Biochemist: The target is a bacterial lineage-specific thermal regulator protein, with this sequence: MATENLEKEMNRGFLQLVILIVLETPMYGYMMMKNMQEKGAVIEESTLYPLMRRLESQGLLTSRWDTSENKARKYYQITEEGKVVRDKLADIVRKQFMLVEKLKGGDIK

The starting minibinder is: SPELESLISQFSKAVRAYENREETGSGEFLSFIGFDDDDDDDDDVVDEIFLDAKKYFTKKILSLLQ

Structural biologist: All structures and outcomes here are computed rather than measured, with each effect judged by comparing predicted interfaces.

Biochemist: The first trial makes Asp36Gly and Ile49Met in the binder. Loop residue Asp36 touches the target's Met33 and Glu45, and Ile49, in helix 3, meets its Tyr49. Does predicted binding survive intact?

Structural biologist: Yes, and it improves, so both substitutions stay. Gly36 hardly contacts the target, while Met49 keeps the tyrosine contact. Removing a negative charge beside target Glu45 may help, though methionine could contribute too.

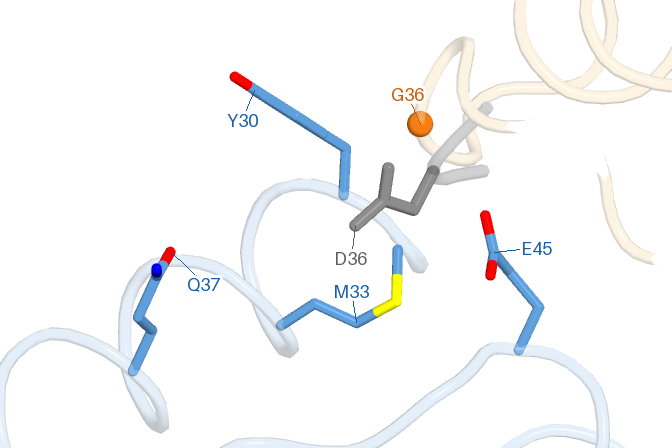
Asp36Gly near target Tyr30, Met33 and Glu45, with the old side chain gray, the new one orange and target residues blue. Here and below, any dashes link polar atoms that lie close in one sampled model; the description keeps to bonds found in a majority of the models.

Biochemist: Next come Ile33Tyr and Asp52Ile. The binder's Ile33, in helix 2, grazes target Ala72, Arg73 and Lys74. Its Asp52 hydrogen-bonds to target Tyr49 and forms a salt bridge with Lys74. What's the predicted outcome?

Structural biologist: A large reduction, and both are dropped. The complex cannot be modelled reliably. Isoleucine cannot form that salt bridge, but the bulky tyrosine might also be responsible.

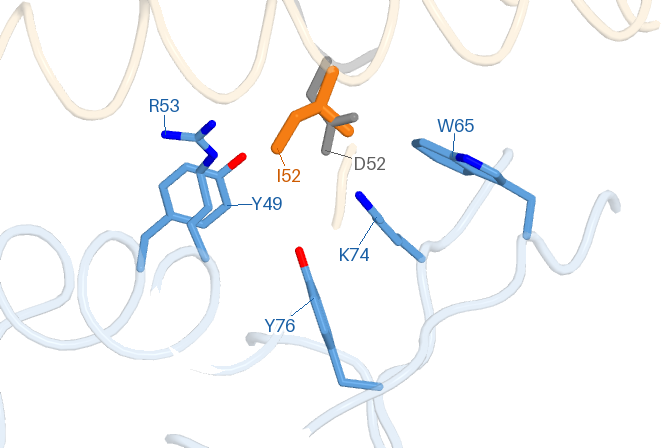
Asp52Ile near target Tyr49, Trp65 and Lys74.

Biochemist: The binder's loop residue Phe35 rests against target Gly29, Met33, Glu45, Tyr49 and Met52. Quick sanity check on Phe35Trp: predicted gain, loss, or wash?

Structural biologist: Gain, and it is kept. Tryptophan retains those contacts and reaches target Leu48. Its larger ring probably fills this mostly hydrophobic pocket better.

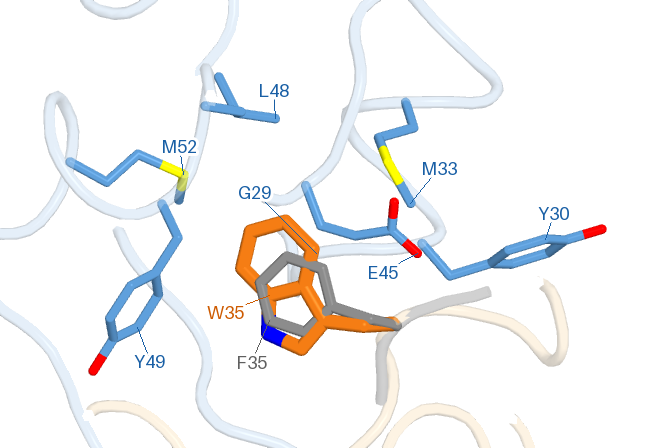
Phe35Trp among target Met33, Leu48, Tyr49 and Met52.

Biochemist: Take Ile33Trp with Ala53Phe. The binder's Ile33 skims the target, and Ala53, in helix 3, touches target Trp65. Is this variant predicted to be stronger or weaker than the running best?

Structural biologist: Much weaker, so neither stays. Trp33 reaches target Tyr49, Trp65 and Lys74, and Phe53 meets Trp65 and Ala72. The rings may crowd the same patch, and binder Asp52 no longer packs against target Lys74.

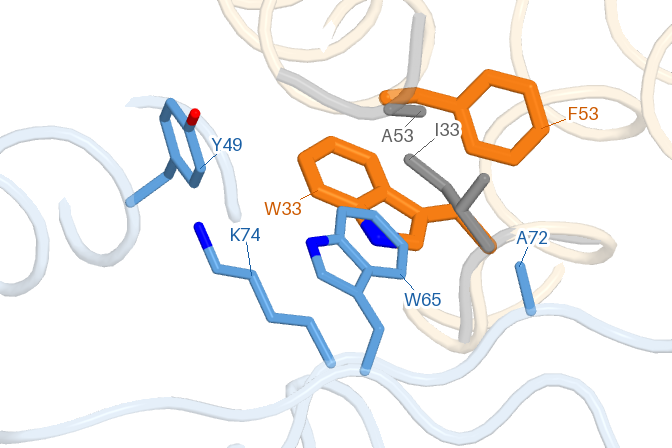
Ile33Trp and Ala53Phe near target Tyr49, Trp65, Ala72 and Lys74.

Biochemist: Now Leu7Tyr, in helix 1 against target Thr67, joins Ile33Leu at that lightly touching position. Does modelled binding survive intact?

Structural biologist: Yes, about unchanged, and the running best stands. Tyr7 still meets target Thr67, and Leu33 contacts Trp65 and Ala72. Both seem tolerated, without a net benefit.

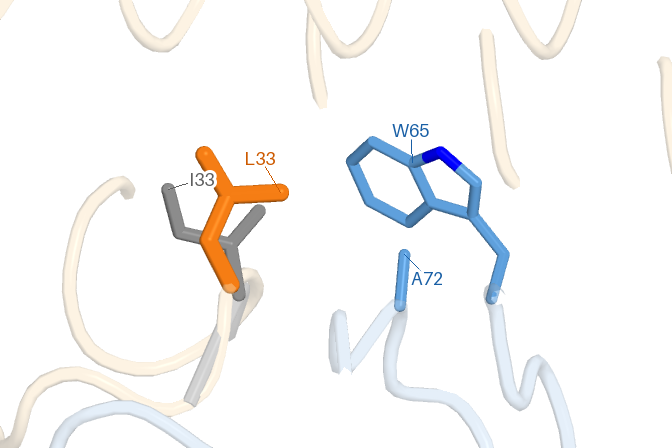
Ile33Leu beside target Trp65 and Ala72.

Biochemist: The binder's Lys13, in helix 1, has no consistent target partner. What's the predicted outcome of Lys13Arg?

Structural biologist: No meaningful shift, so lysine stays. Arginine hydrogen-bonds to the backbone of target Asn70, but a bond at the rim probably gains little over bonding to water.

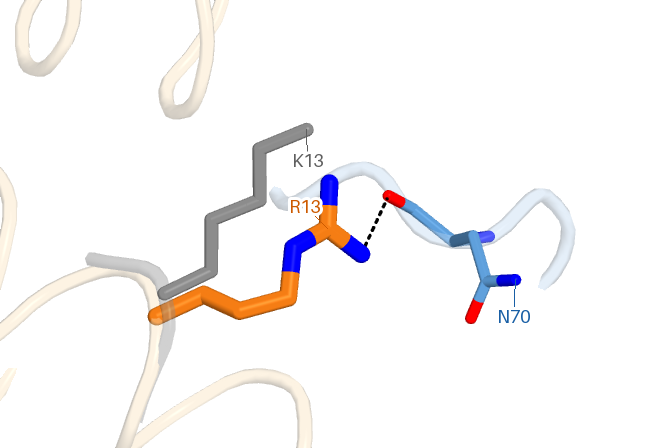
Lys13Arg beside target Asn70.

Biochemist: Consider Gln10Leu with Ala53Val. The binder's Gln10, in helix 1, hydrogen-bonds to target Thr67's backbone and touches Asn70, while Ala53 lies against target Trp65. Gain, loss, or wash in the prediction?

Structural biologist: Gain, and both carry forward. Leu10 packs against target Thr67 and Asn70, and Val53 stays on Trp65. Modestly increased hydrophobic burial could explain it, though their contributions cannot be separated.

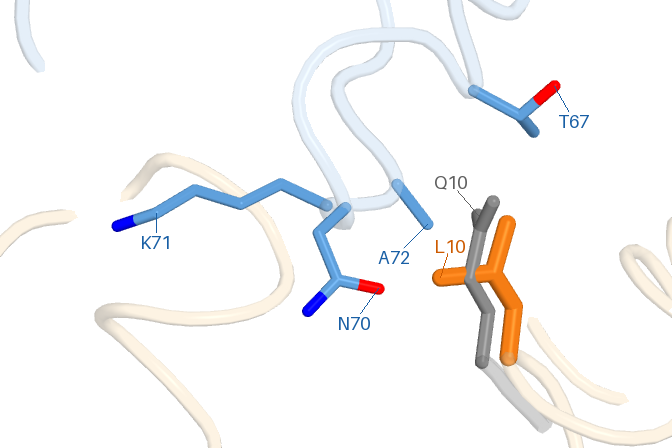
Gln10Leu near target Thr67 and Asn70.

Biochemist: Trp35Ser changes the binder's pocket residue, and Asp40Tyr replaces a loop aspartate that sits near target Glu45 and bonds to Ser46's backbone. Is the pair predicted stronger or weaker than the running best?

Structural biologist: Far weaker, and it is discarded. Both new residues hydrogen-bond to target Glu45, and Tyr40 packs against Glu45 and Ser46. Those contacts probably cannot make up for emptying the hydrophobic pocket.

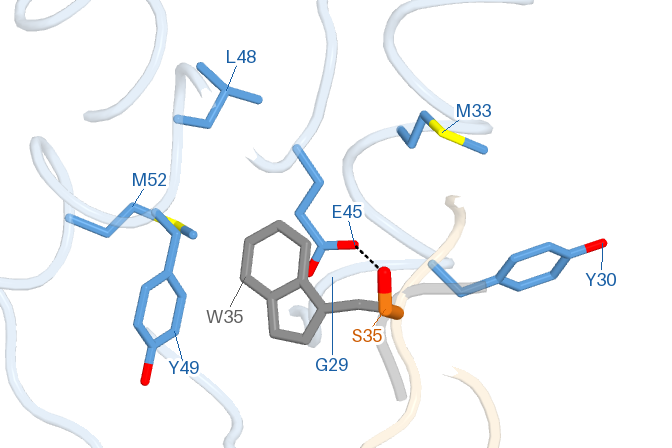
Trp35Ser among target Met33, Glu45, Leu48, Tyr49 and Met52.

Biochemist: The binder's Ile33 still brushes target Ala72, Arg73 and Lys74. Does predicted binding survive Ile33Arg intact?

Structural biologist: No, it weakens, so isoleucine remains. Arginine touches target Trp65 and bonds to Ala72's backbone, but brings positive charge toward Arg73 and Lys74. Taken with the other substitutions here, that suggests a preference for a medium aliphatic side chain.

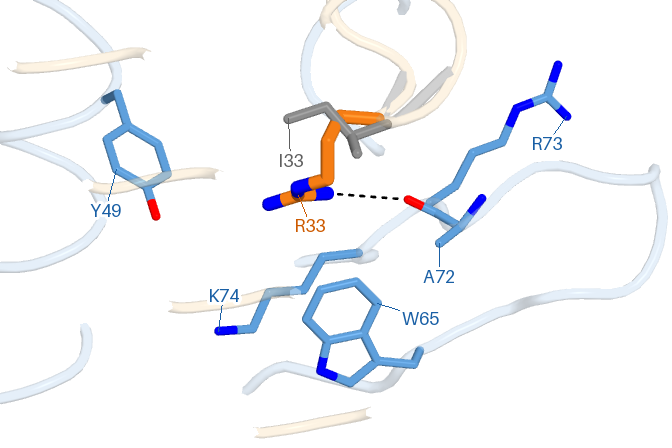
Ile33Arg near target Trp65, Ala72, Arg73 and Lys74.

Biochemist: In the binder's acidic loop, Asp38 only grazes target Glu45, and Asp41 has no regular contact. What's the computed outcome of Asp38Asn with Asp41Val?

Structural biologist: An improvement, making this the running best. Asn38 hydrogen-bonds to target Glu45, Val41 packs against it, and binder Asp42 gains a backbone hydrogen bond to target Ser46. Less negative charge probably lets the loop settle closer.

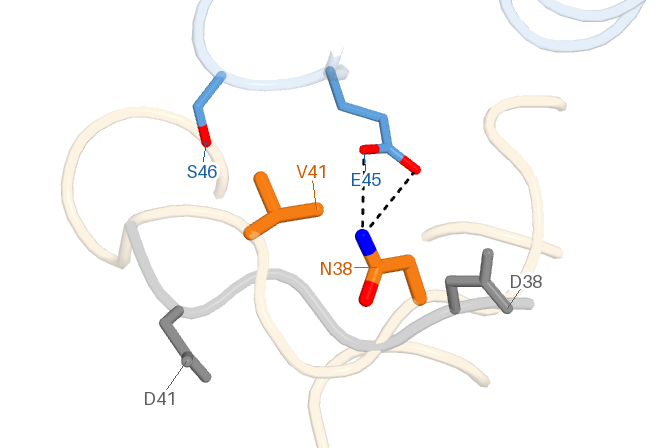
Asp38Asn and Asp41Val near target Glu45 and Ser46.

Biochemist: Next are Phe32Trp and Gly34Ala. The binder's Phe32 touches target Lys71 and Ala72, bonding to the latter backbone to backbone, as Gly34 does with target Tyr30. Predicted gain, loss, or wash?

Structural biologist: Wash, and neither is adopted. Trp32 keeps only the packing against target Ala72, while Ala34 retains its bond and adds contact with target Tyr28. The changes may offset each other.

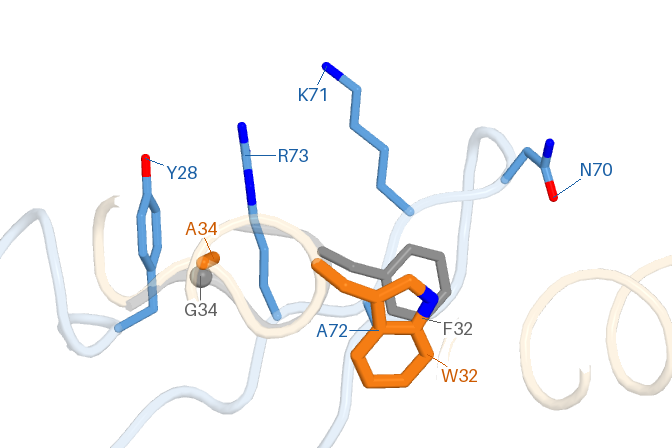
Phe32Trp and Gly34Ala near target Tyr28, Lys71 and Ala72.

Biochemist: In the binder's helix 3, Val45 touches target Ser46 and Tyr49, and Met49 also meets that tyrosine. Is Val45Ala with Met49Ile predicted stronger or weaker than the running best?

Structural biologist: Much weaker, so both are rejected. Ile49 still touches the tyrosine, but Ala45 reaches only target Ser46, and binder Asn38 loses target Glu45. Poorer coverage of the aromatic ring may contribute.

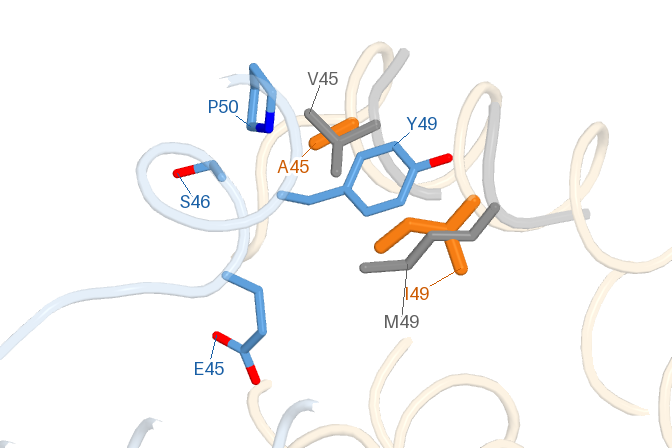
Val45Ala and Met49Ile near target Ser46 and Tyr49.

Biochemist: Now Met49Ile, against target Tyr49, comes with Val41Asp, against target Glu45. Does modelled binding survive intact?

Structural biologist: No, it weakens sharply, and the running best stands. Ile49 keeps its contact, but Asp41 has no stable partner, and binder Asn38 and Asp42 lose their hydrogen bonds to the target. Repulsion from target Glu45 is plausible, although the isoleucine may share responsibility.

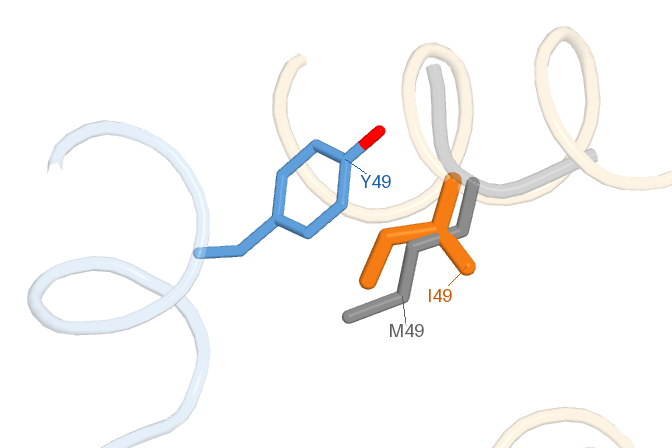
Met49Ile beside target Tyr49.

Biochemist: The binder's Lys13 brushes target Asn70, and Met49 rests on target Tyr49. What's the predicted outcome of Lys13Leu with Met49Arg?

Structural biologist: A large reduction, so neither stays. Leu13 makes no lasting contact. Arg49 touches the tyrosine and forms a salt bridge with target Glu45, while binder Asn38 loses that glutamate. The new bridge may disrupt the loop's fit.

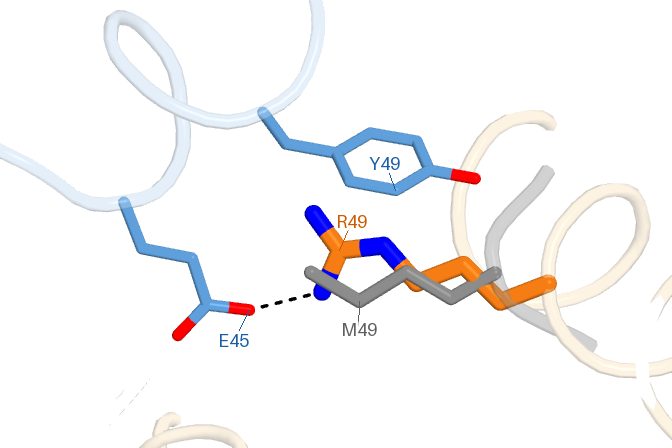
Met49Arg near target Glu45 and Tyr49.

Biochemist: The binder's Leu10 touches target Thr67 and Asn70, and its Tyr56, in helix 3, covers target Trp65 and Thr67. For Leu10Thr with Tyr56Lys, is the prediction gain, loss, or wash?

Structural biologist: Loss, and both are dropped. Thr10 meets target Asn70 and Lys71, and Lys56 keeps only Trp65. Neither reaches Thr67, so reduced packing there is a likely cause.

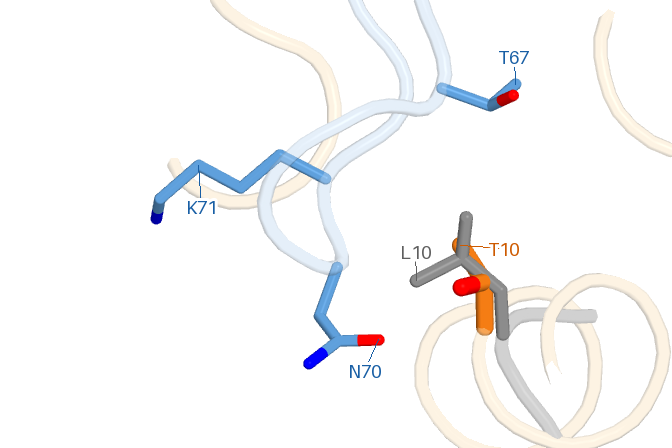
Leu10Thr near target Thr67, Asn70 and Lys71.

Biochemist: Tyr56Lys, over target Trp65 and Thr67, now joins Asn38Tyr, replacing the amide bonded to target Glu45. Is this predicted stronger or weaker than the running best?

Structural biologist: Far weaker, and it is set aside. Tyr38 touches target Glu45 without the hydrogen bond, and Lys56 again misses Thr67. Both losses may matter.

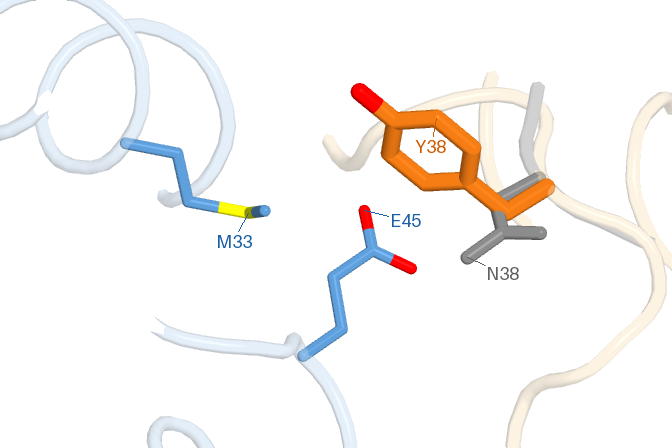
Asn38Tyr near target Met33 and Glu45.

Biochemist: Which design is best overall?

Structural biologist: The one carrying Gln10Leu, Phe35Trp, Asp36Gly, Asp38Asn, Asp41Val, Ile49Met and Ala53Val. It has a confidently modelled interface and is predicted to bind far better than the start. Its sequence is: SPELESLISLFSKAVRAYENREETGSGEFLSFIGWGDNDDVDDDVVDEMFLDVKKYFTKKILSLLQ

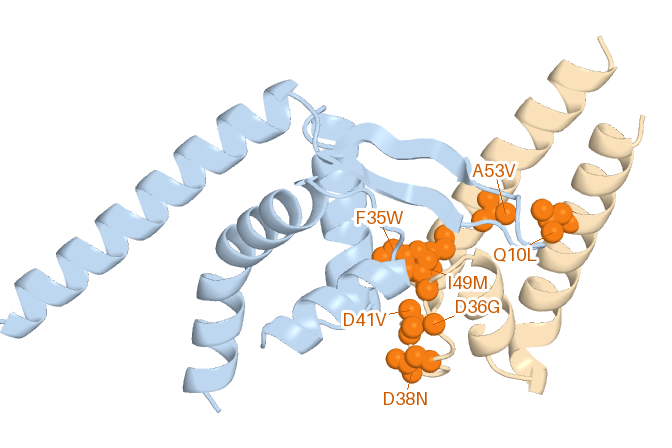
The final complex, with the target pale blue, the binder pale orange and side chains differing from the start as orange spheres.

Biochemist: So what does this target want from a binder?

Structural biologist: The predictions most clearly favor tryptophan at binder position 35, filling the pocket around target Met33, Leu48, Tyr49 and Met52. Beside target Glu45, they favor a less acidic loop, with Gly36, a hydrogen-bonding Asn38 and a nonpolar Val41.

The favored design covers target Tyr49 with hydrophobic Val45 and Met49, and the target's Trp65 and Thr67 with Leu10, compact Val53 and aromatic Tyr56. Binder Asp52 supplies a negative partner for target Lys74, while Phe32 and Gly34 provide backbone hydrogen bonds. Most of these preferences come from paired substitutions, so they are less certain individually.

The predictions argue against arginine at binder position 33 and, more tentatively, against large rings at 33 and 53, a small residue at 35, or charge at 41, 49 and 56. An added hydrogen bond or salt bridge does not by itself bring a predicted gain.